Target, a bacterial DUF3850 domain-containing protein: MSFGITKTIPADEGMERVDGLYDGSVQEFEFHMAGQPSKLQVGDYVYTIFQHHIRGRLKIKEFKGGATNPKSGKPRTLVYVEAPGDKLAEPIPRKGHQGTRYYDGADWPA

Starting binder, a nanobody: QVQLVESGGGLVQPGGSLRLSCAASGFQFDVFSMNWYRQVPGQGLEWVTSISVLDSTFYADSVKGRFTVSRDNPKSTVSLQMNSLKPEDTGVYYCMARFPFDDEDAHWGQGTQVTVSS

The two are predicted to dock like this:
């Protein structure tokens, strides 16, 4: 099962922060998405894009609503994931995007 | 209105300690990632440390073992305990808040000066 979302990690976070999601440094972490997760569910994945490559994925364990963007007033959902995630030995080329994109995991190795 | 106000900077001798604080208001503090950056003279802006919504902490190699970040969600504050300070730690320290890994909306404080000198 491979369905989930892609999230681009900003370049200023650095590879060390990205590696921390996969090396056992933490047991959980969080992302955010606009609105509400209408197609996304617990057990789906967050795929991390950094430096134009999918670096790995982390399994979603919980959604937390109630947050709002203080600039726009629009709702946000936090997406809590289990860590460490599954790191790719060979990252998959993928352009970064603003926000969140659904991804069916078609390129993820079996 | 989002506000971040740093305090606790000053002049300290090498080997000394300082505790920086960042007071936040105007947003839901407990759902934002909190970050410390510094501007070192003659260098660009440098990431120092972060503390996630779930209290996971991350440190730049240059400060690991010497600096400790913490947050107090009821008081809407993030703190940076800086021990074993070195002259190369001199700079203006900025608090920054954003949604976890948000690439557009970062909110910055005004900065507080840390000077490590004999």

The target site includes a helix carrying D12, E13 and R17, a strand running from E28 to H32, and a region between K61 and Y80. Numbering is sequential along each chain, with no antibody scheme. All structures and binding changes are computed predictions, not measurements.

## Round 1: F58->S + R98->Y

Binder F58, in CDR2, rests on target R17, G20, V26 and F29, while R98, in CDR3, forms salt bridges with target D12 and E13. Following these substitutions, the complex shows greatly impaired predicted binding, and the starting design remains the parent. The variant cannot be placed reliably, so lost charge pairing is only a possible cause.

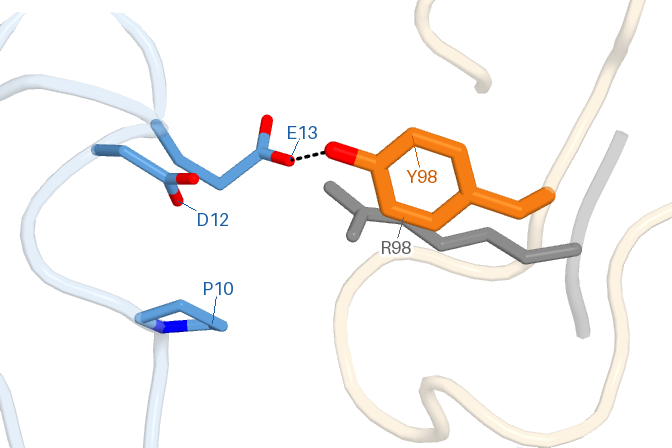
Binder R98->Y near target P10, D12 and E13, with the old side chain gray, the new one orange and target residues blue. In every panel, a dashed line is a polar contact in that particular model; the discussion ignores those that don't recur across predictions.

## Round 2: F27->A + F99->R

Binder F27, in CDR1, touches target P70, and F99, in CDR3, lies against target H32, T68, N69, P70 and R76. Predicted affinity decreases relative to the parent. A27 loses the proline contact, and R99 keeps only H32 and R76. Reduced packing and repulsion between the arginines may both contribute.

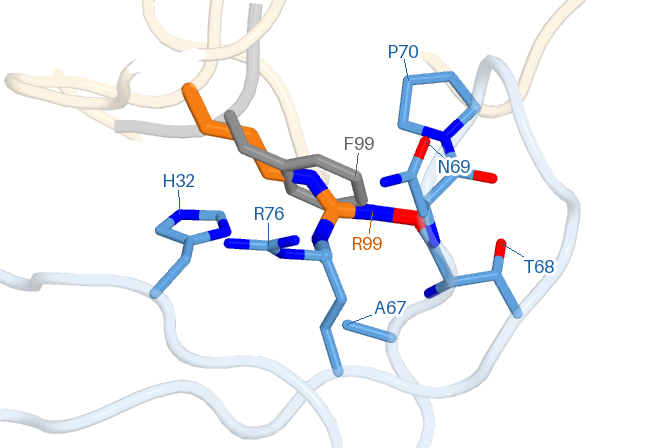
Binder F99->R near target H32, N69, P70 and R76.

## Round 3: Q28->T + R98->L + D102->N

Binder Q28, in CDR1, hydrogen-bonds to the target backbone at G66 and T68. In CDR3, R98 pairs with target D12 and E13, and D102 touches target H32. The variant is predicted to bind far worse than the parent. No dependable structure emerges, though removal of R98, shared with round 1, is a suspect.

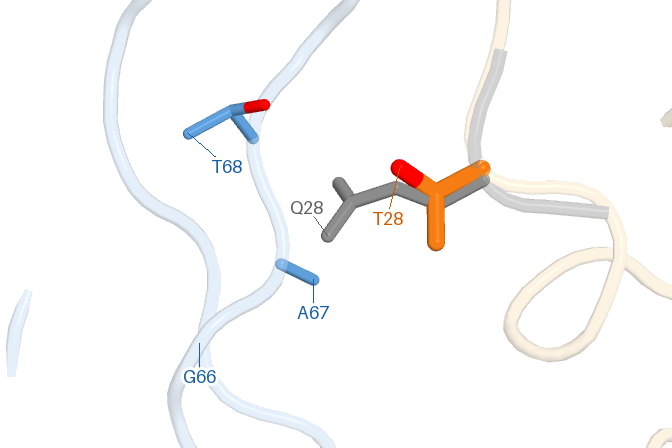
Binder Q28->T, overlaid on the parent's pose, near target G66, A67 and T68.

## Round 4: D30->E + D103->S

Binder D30, in CDR1, has no lasting target contact, and D103, in CDR3, grazes target P10 and Q98. Modelled binding goes up, and the variant becomes the parent. Binder E30 still has no partner, and S103 only brushes P10. Binder L54 gains a backbone hydrogen bond to target E30, but the substituted residues' contacts do not explain the improvement.

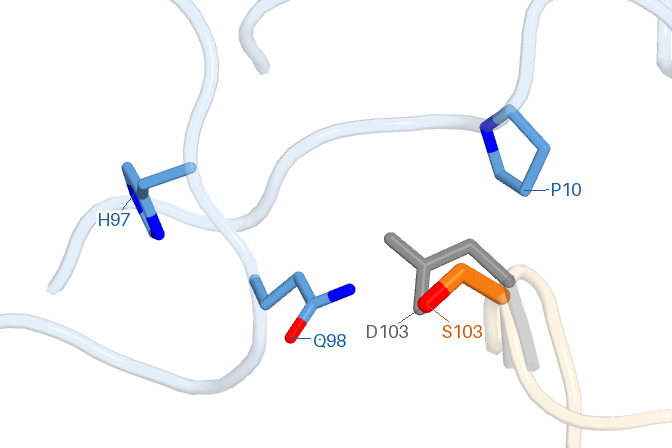
Binder D103->S near target P10, H97 and Q98.

## Round 5: V31->F + F101->M

Binder V31, in CDR1, touches target A67 and L78, and its backbone hydrogen-bonds to target H32. F101, in CDR3, sits among target I9, E13, R17, L21, F29 and F31. The predicted affinity exceeds the parent's, and both substitutions are kept.

Binder F31 loses the hydrogen bond but extends to target K64 and G66. M101 retains most of its largely nonpolar patch and adds target P10. Broader packing by the new ring may help, although neither change is tested alone.

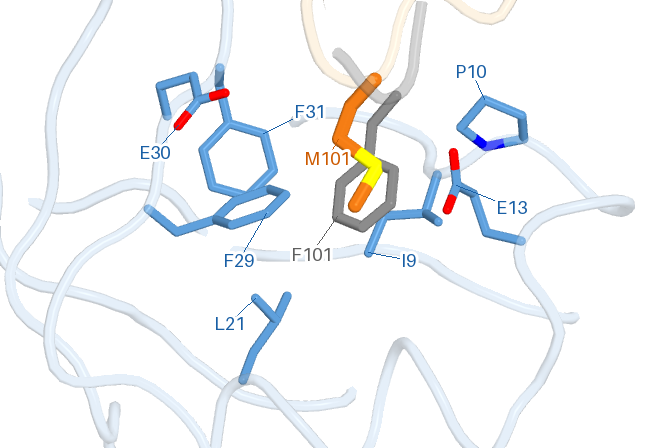
Binder F101->M among target I9, P10, E13, F29 and F31.

## Round 6: S50->D + R98->E

Binder S50, in CDR2, hydrogen-bonds to target R17, and R98 meets target P10, D12 and E13. With these substitutions in place, the target is predicted to be engaged far worse than by the parent. The bound arrangement is uncertain, but glutamate beside two acidic residues would probably be repelled.

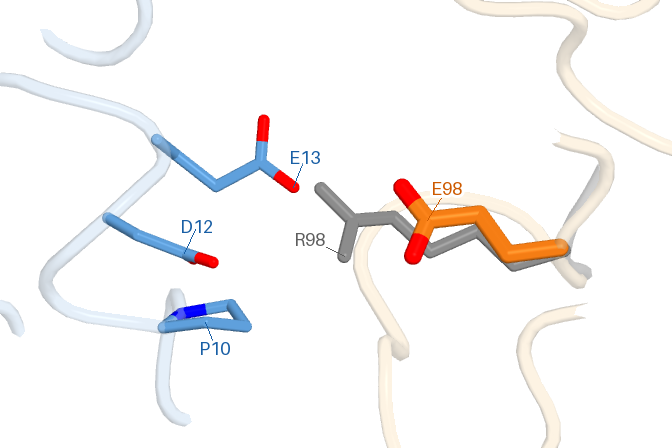
Binder R98->E near target P10, D12 and E13.

## Round 7: S52->W + L54->I + M101->F

In CDR2, S52 skims target F29 and E30, and L54 touches target E28, F29 and Y80. Binder M101 occupies the patch around target I9. The complex shows about the same predicted binding, so the parent stays. W52 spreads over target R17, G20, L21, V26 and F29, I54 shifts to target V26, and F101 regains its earlier contacts. Gains and losses may cancel.

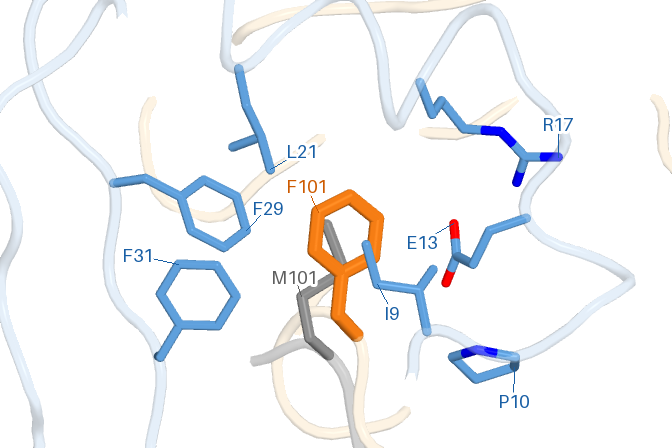
Binder M101->F among target I9, E13, R17, L21, F29 and F31.

## Round 8: P100->H + D102->Y

In CDR3, P100 lies against target E30, F31 and L78, and both it and D102 contact target H32. Predicted affinity is roughly maintained, and the parent stays. H100 merely grazes target R76, while Y102 reaches target T8, H97 and Q98. The tyrosine's new packing may offset what is lost with the proline.

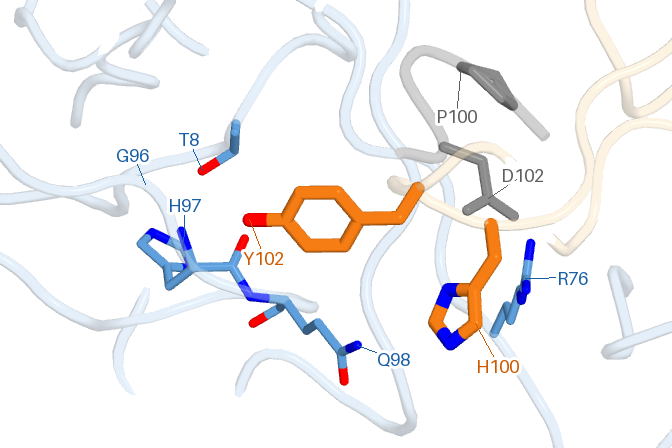
Binder P100->H + D102->Y near target T8, R76, H97 and Q98, with the parent overlaid on the new pose.

## Round 9: S50->W + F58->A

Binder S50 and F58 both contact target R17, and F58 also covers target V26 and F29. Against the parent, computed binding is far worse. W50 takes over V26 and F29, but A58 has no stable contact. Neither now holds R17, which may explain the drop, as may tryptophan's bulk.

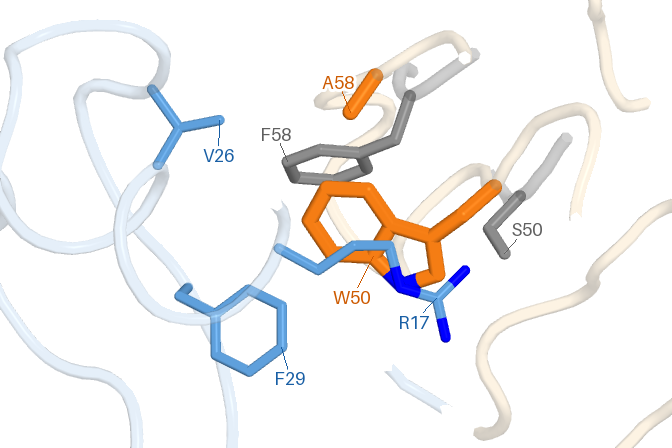
Binder S50->W + F58->A near target R17, V26 and F29.

## Round 10: V53->T + L54->R + T57->A

In CDR2, V53 contacts target E30 and L78, L54 touches target E28, F29 and Y80, and T57 has no regular partner. Predicted binding goes up, and this variant becomes the parent.

T53 adds hydrogen bonds to target E30 and Y80. R54 forms salt bridges with target E28 and E62, despite nearby K61, while A57 remains unengaged. Polar side chains probably suit this acidic surface better than hydrocarbon ones, though their contributions cannot be separated.

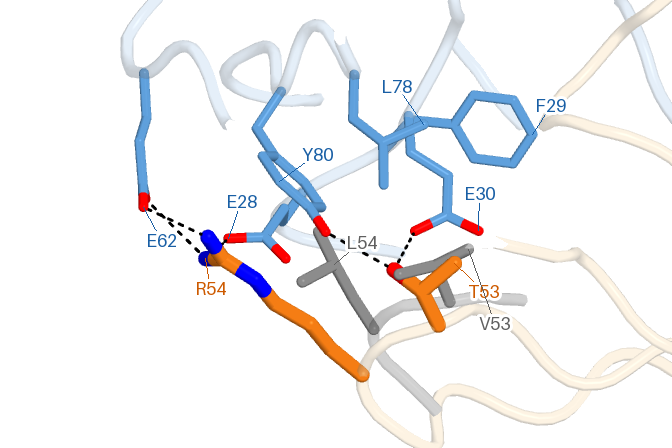
Binder V53->T + L54->R near target E28, E30, E62 and Y80.

## Round 11: R54->F + R98->H

Binder R54 pairs with target E28 and E62, and R98 with target D12 and E13. The expected affinity trails the parent's by a wide margin. No trustworthy pose results, but removing positive charge from both acidic patches is a plausible cause, since histidine is mostly neutral.

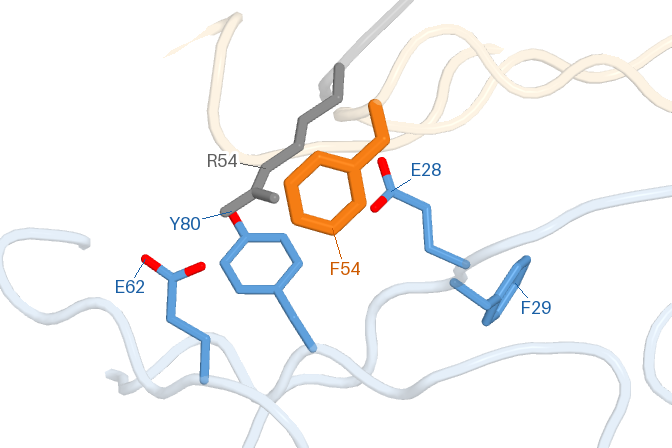
Binder R54->F near target E28, F29, E62 and Y80.

## Round 12: F31->Y + F58->E + H107->D

Binder F31 covers target K64 through A67 and L78, and F58 covers target R17, V26 and F29. H107, in CDR3, touches target K71. With these substitutions modelled, the target is engaged about as well as by the parent, which stays.

Y31 adds a hydrogen bond to the target backbone at G65, while E58 and D107 form salt bridges with target R17 and K71, respectively. These gains may only repay lost packing and the cost of shedding water.

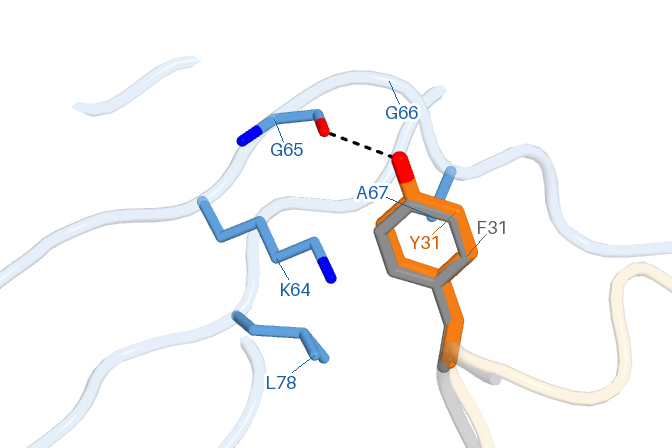
Binder F31->Y near target K64, G65, G66, A67 and L78.

## Round 13: F31->Y + F58->N

Binder F31 again starts against target K64 through A67 and L78, and F58 against target R17, V26 and F29. The complex shows essentially unchanged predicted binding, and the parent stays. Y31 repeats its hydrogen bond, and N58 touches only R17. Position 58 therefore seems not to require an aromatic ring.

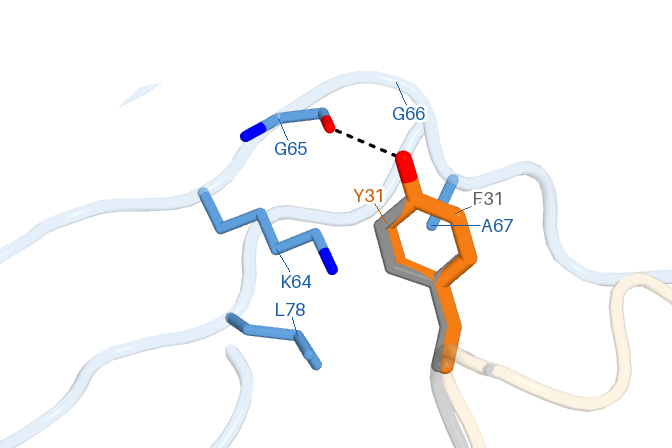
Binder F31->Y beside target K64 through A67 and L78.

## Round 14: S52->D + D102->I

Binder S52 touches target E30, and D102 touches target H32. Predicted affinity decreases sharply relative to the parent. Both contacts persist, but D52 puts a negative charge beside target E30, and binder Y37 loses its hold on target D12. Repulsion is a likely cause, although I102 may contribute.

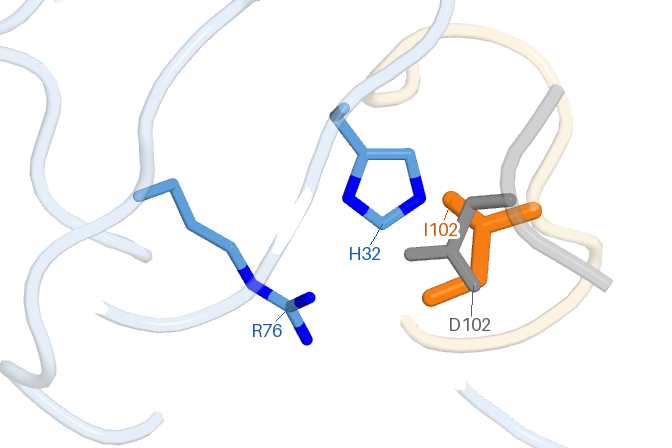
Binder D102->I near target H32 and R76.

## Round 15: F27->I + S103->M

Binder F27 rests on target P70, and S103 on target P10. Computed binding is about equivalent to that of the parent, which stays. I27 scarcely reaches P70, while M103 adds target T8. These small changes may balance, or neither may matter much.

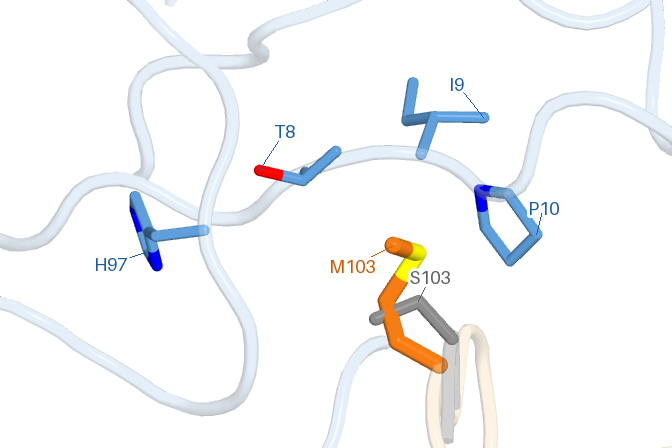
Binder S103->M near target T8, I9, P10 and H97.

## Round 16: R54->L + R98->K

Binder R54 bridges to target E28 and E62, and R98 to target D12 and E13. Predicted binding goes down against the parent. L54 keeps its packing without salt bridges, and K98 pairs only with E13. The drop is milder than in other rounds that replace R98, suggesting that lysine's charge partly stands in for arginine.

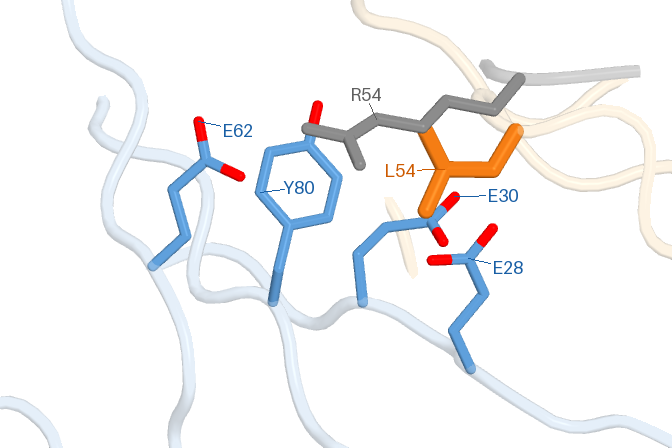
Binder R54->L near target E28, E30, E62 and Y80.

## The resulting design

The best design comes from round 10 and is predicted to bind far better than the start. It carries D30->E + V31->F + V53->T + L54->R + T57->A + F101->M + D103->S.

Final sequence: QVQLVESGGGLVQPGGSLRLSCAASGFQFEFFSMNWYRQVPGQGLEWVTSISTRDSAFYADSVKGRFTVSRDNPKSTVSLQMNSLKPEDTGVYYCMARFPMDSEDAHWGQGTQVTVSS

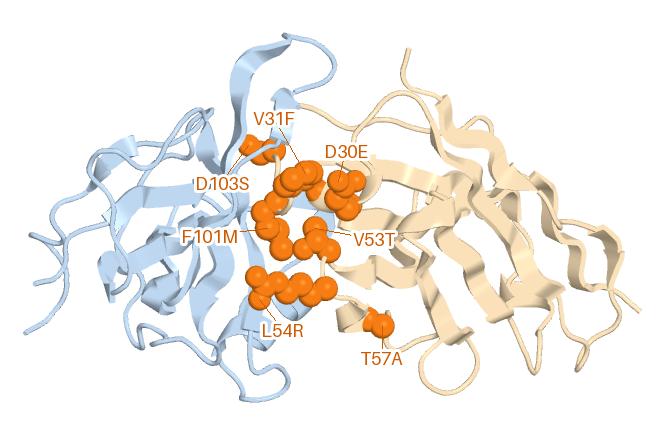
The final complex, with the target pale blue, the binder pale orange and side chains that differ from the start as orange spheres.

The predictions favor positive charge facing the target's acidic patches: binder R98 at D12 and E13, and binder R54 at E28 and E62. Every variant replacing R98 fares worse, although each also carries other substitutions. They also favor a small hydrogen-bonding side chain at binder position 53, an aromatic ring at 31, phenylalanine at 99, and a sizeable nonpolar residue at 101. Position 58 tolerates polar residues that still reach target R17.

The changes to avoid, each judged in combination, are removing the positive charge at 98, placing an acid at 52 beside target E30 or arginine at 99 beside target R76, and pairing tryptophan at 50 with alanine at 58.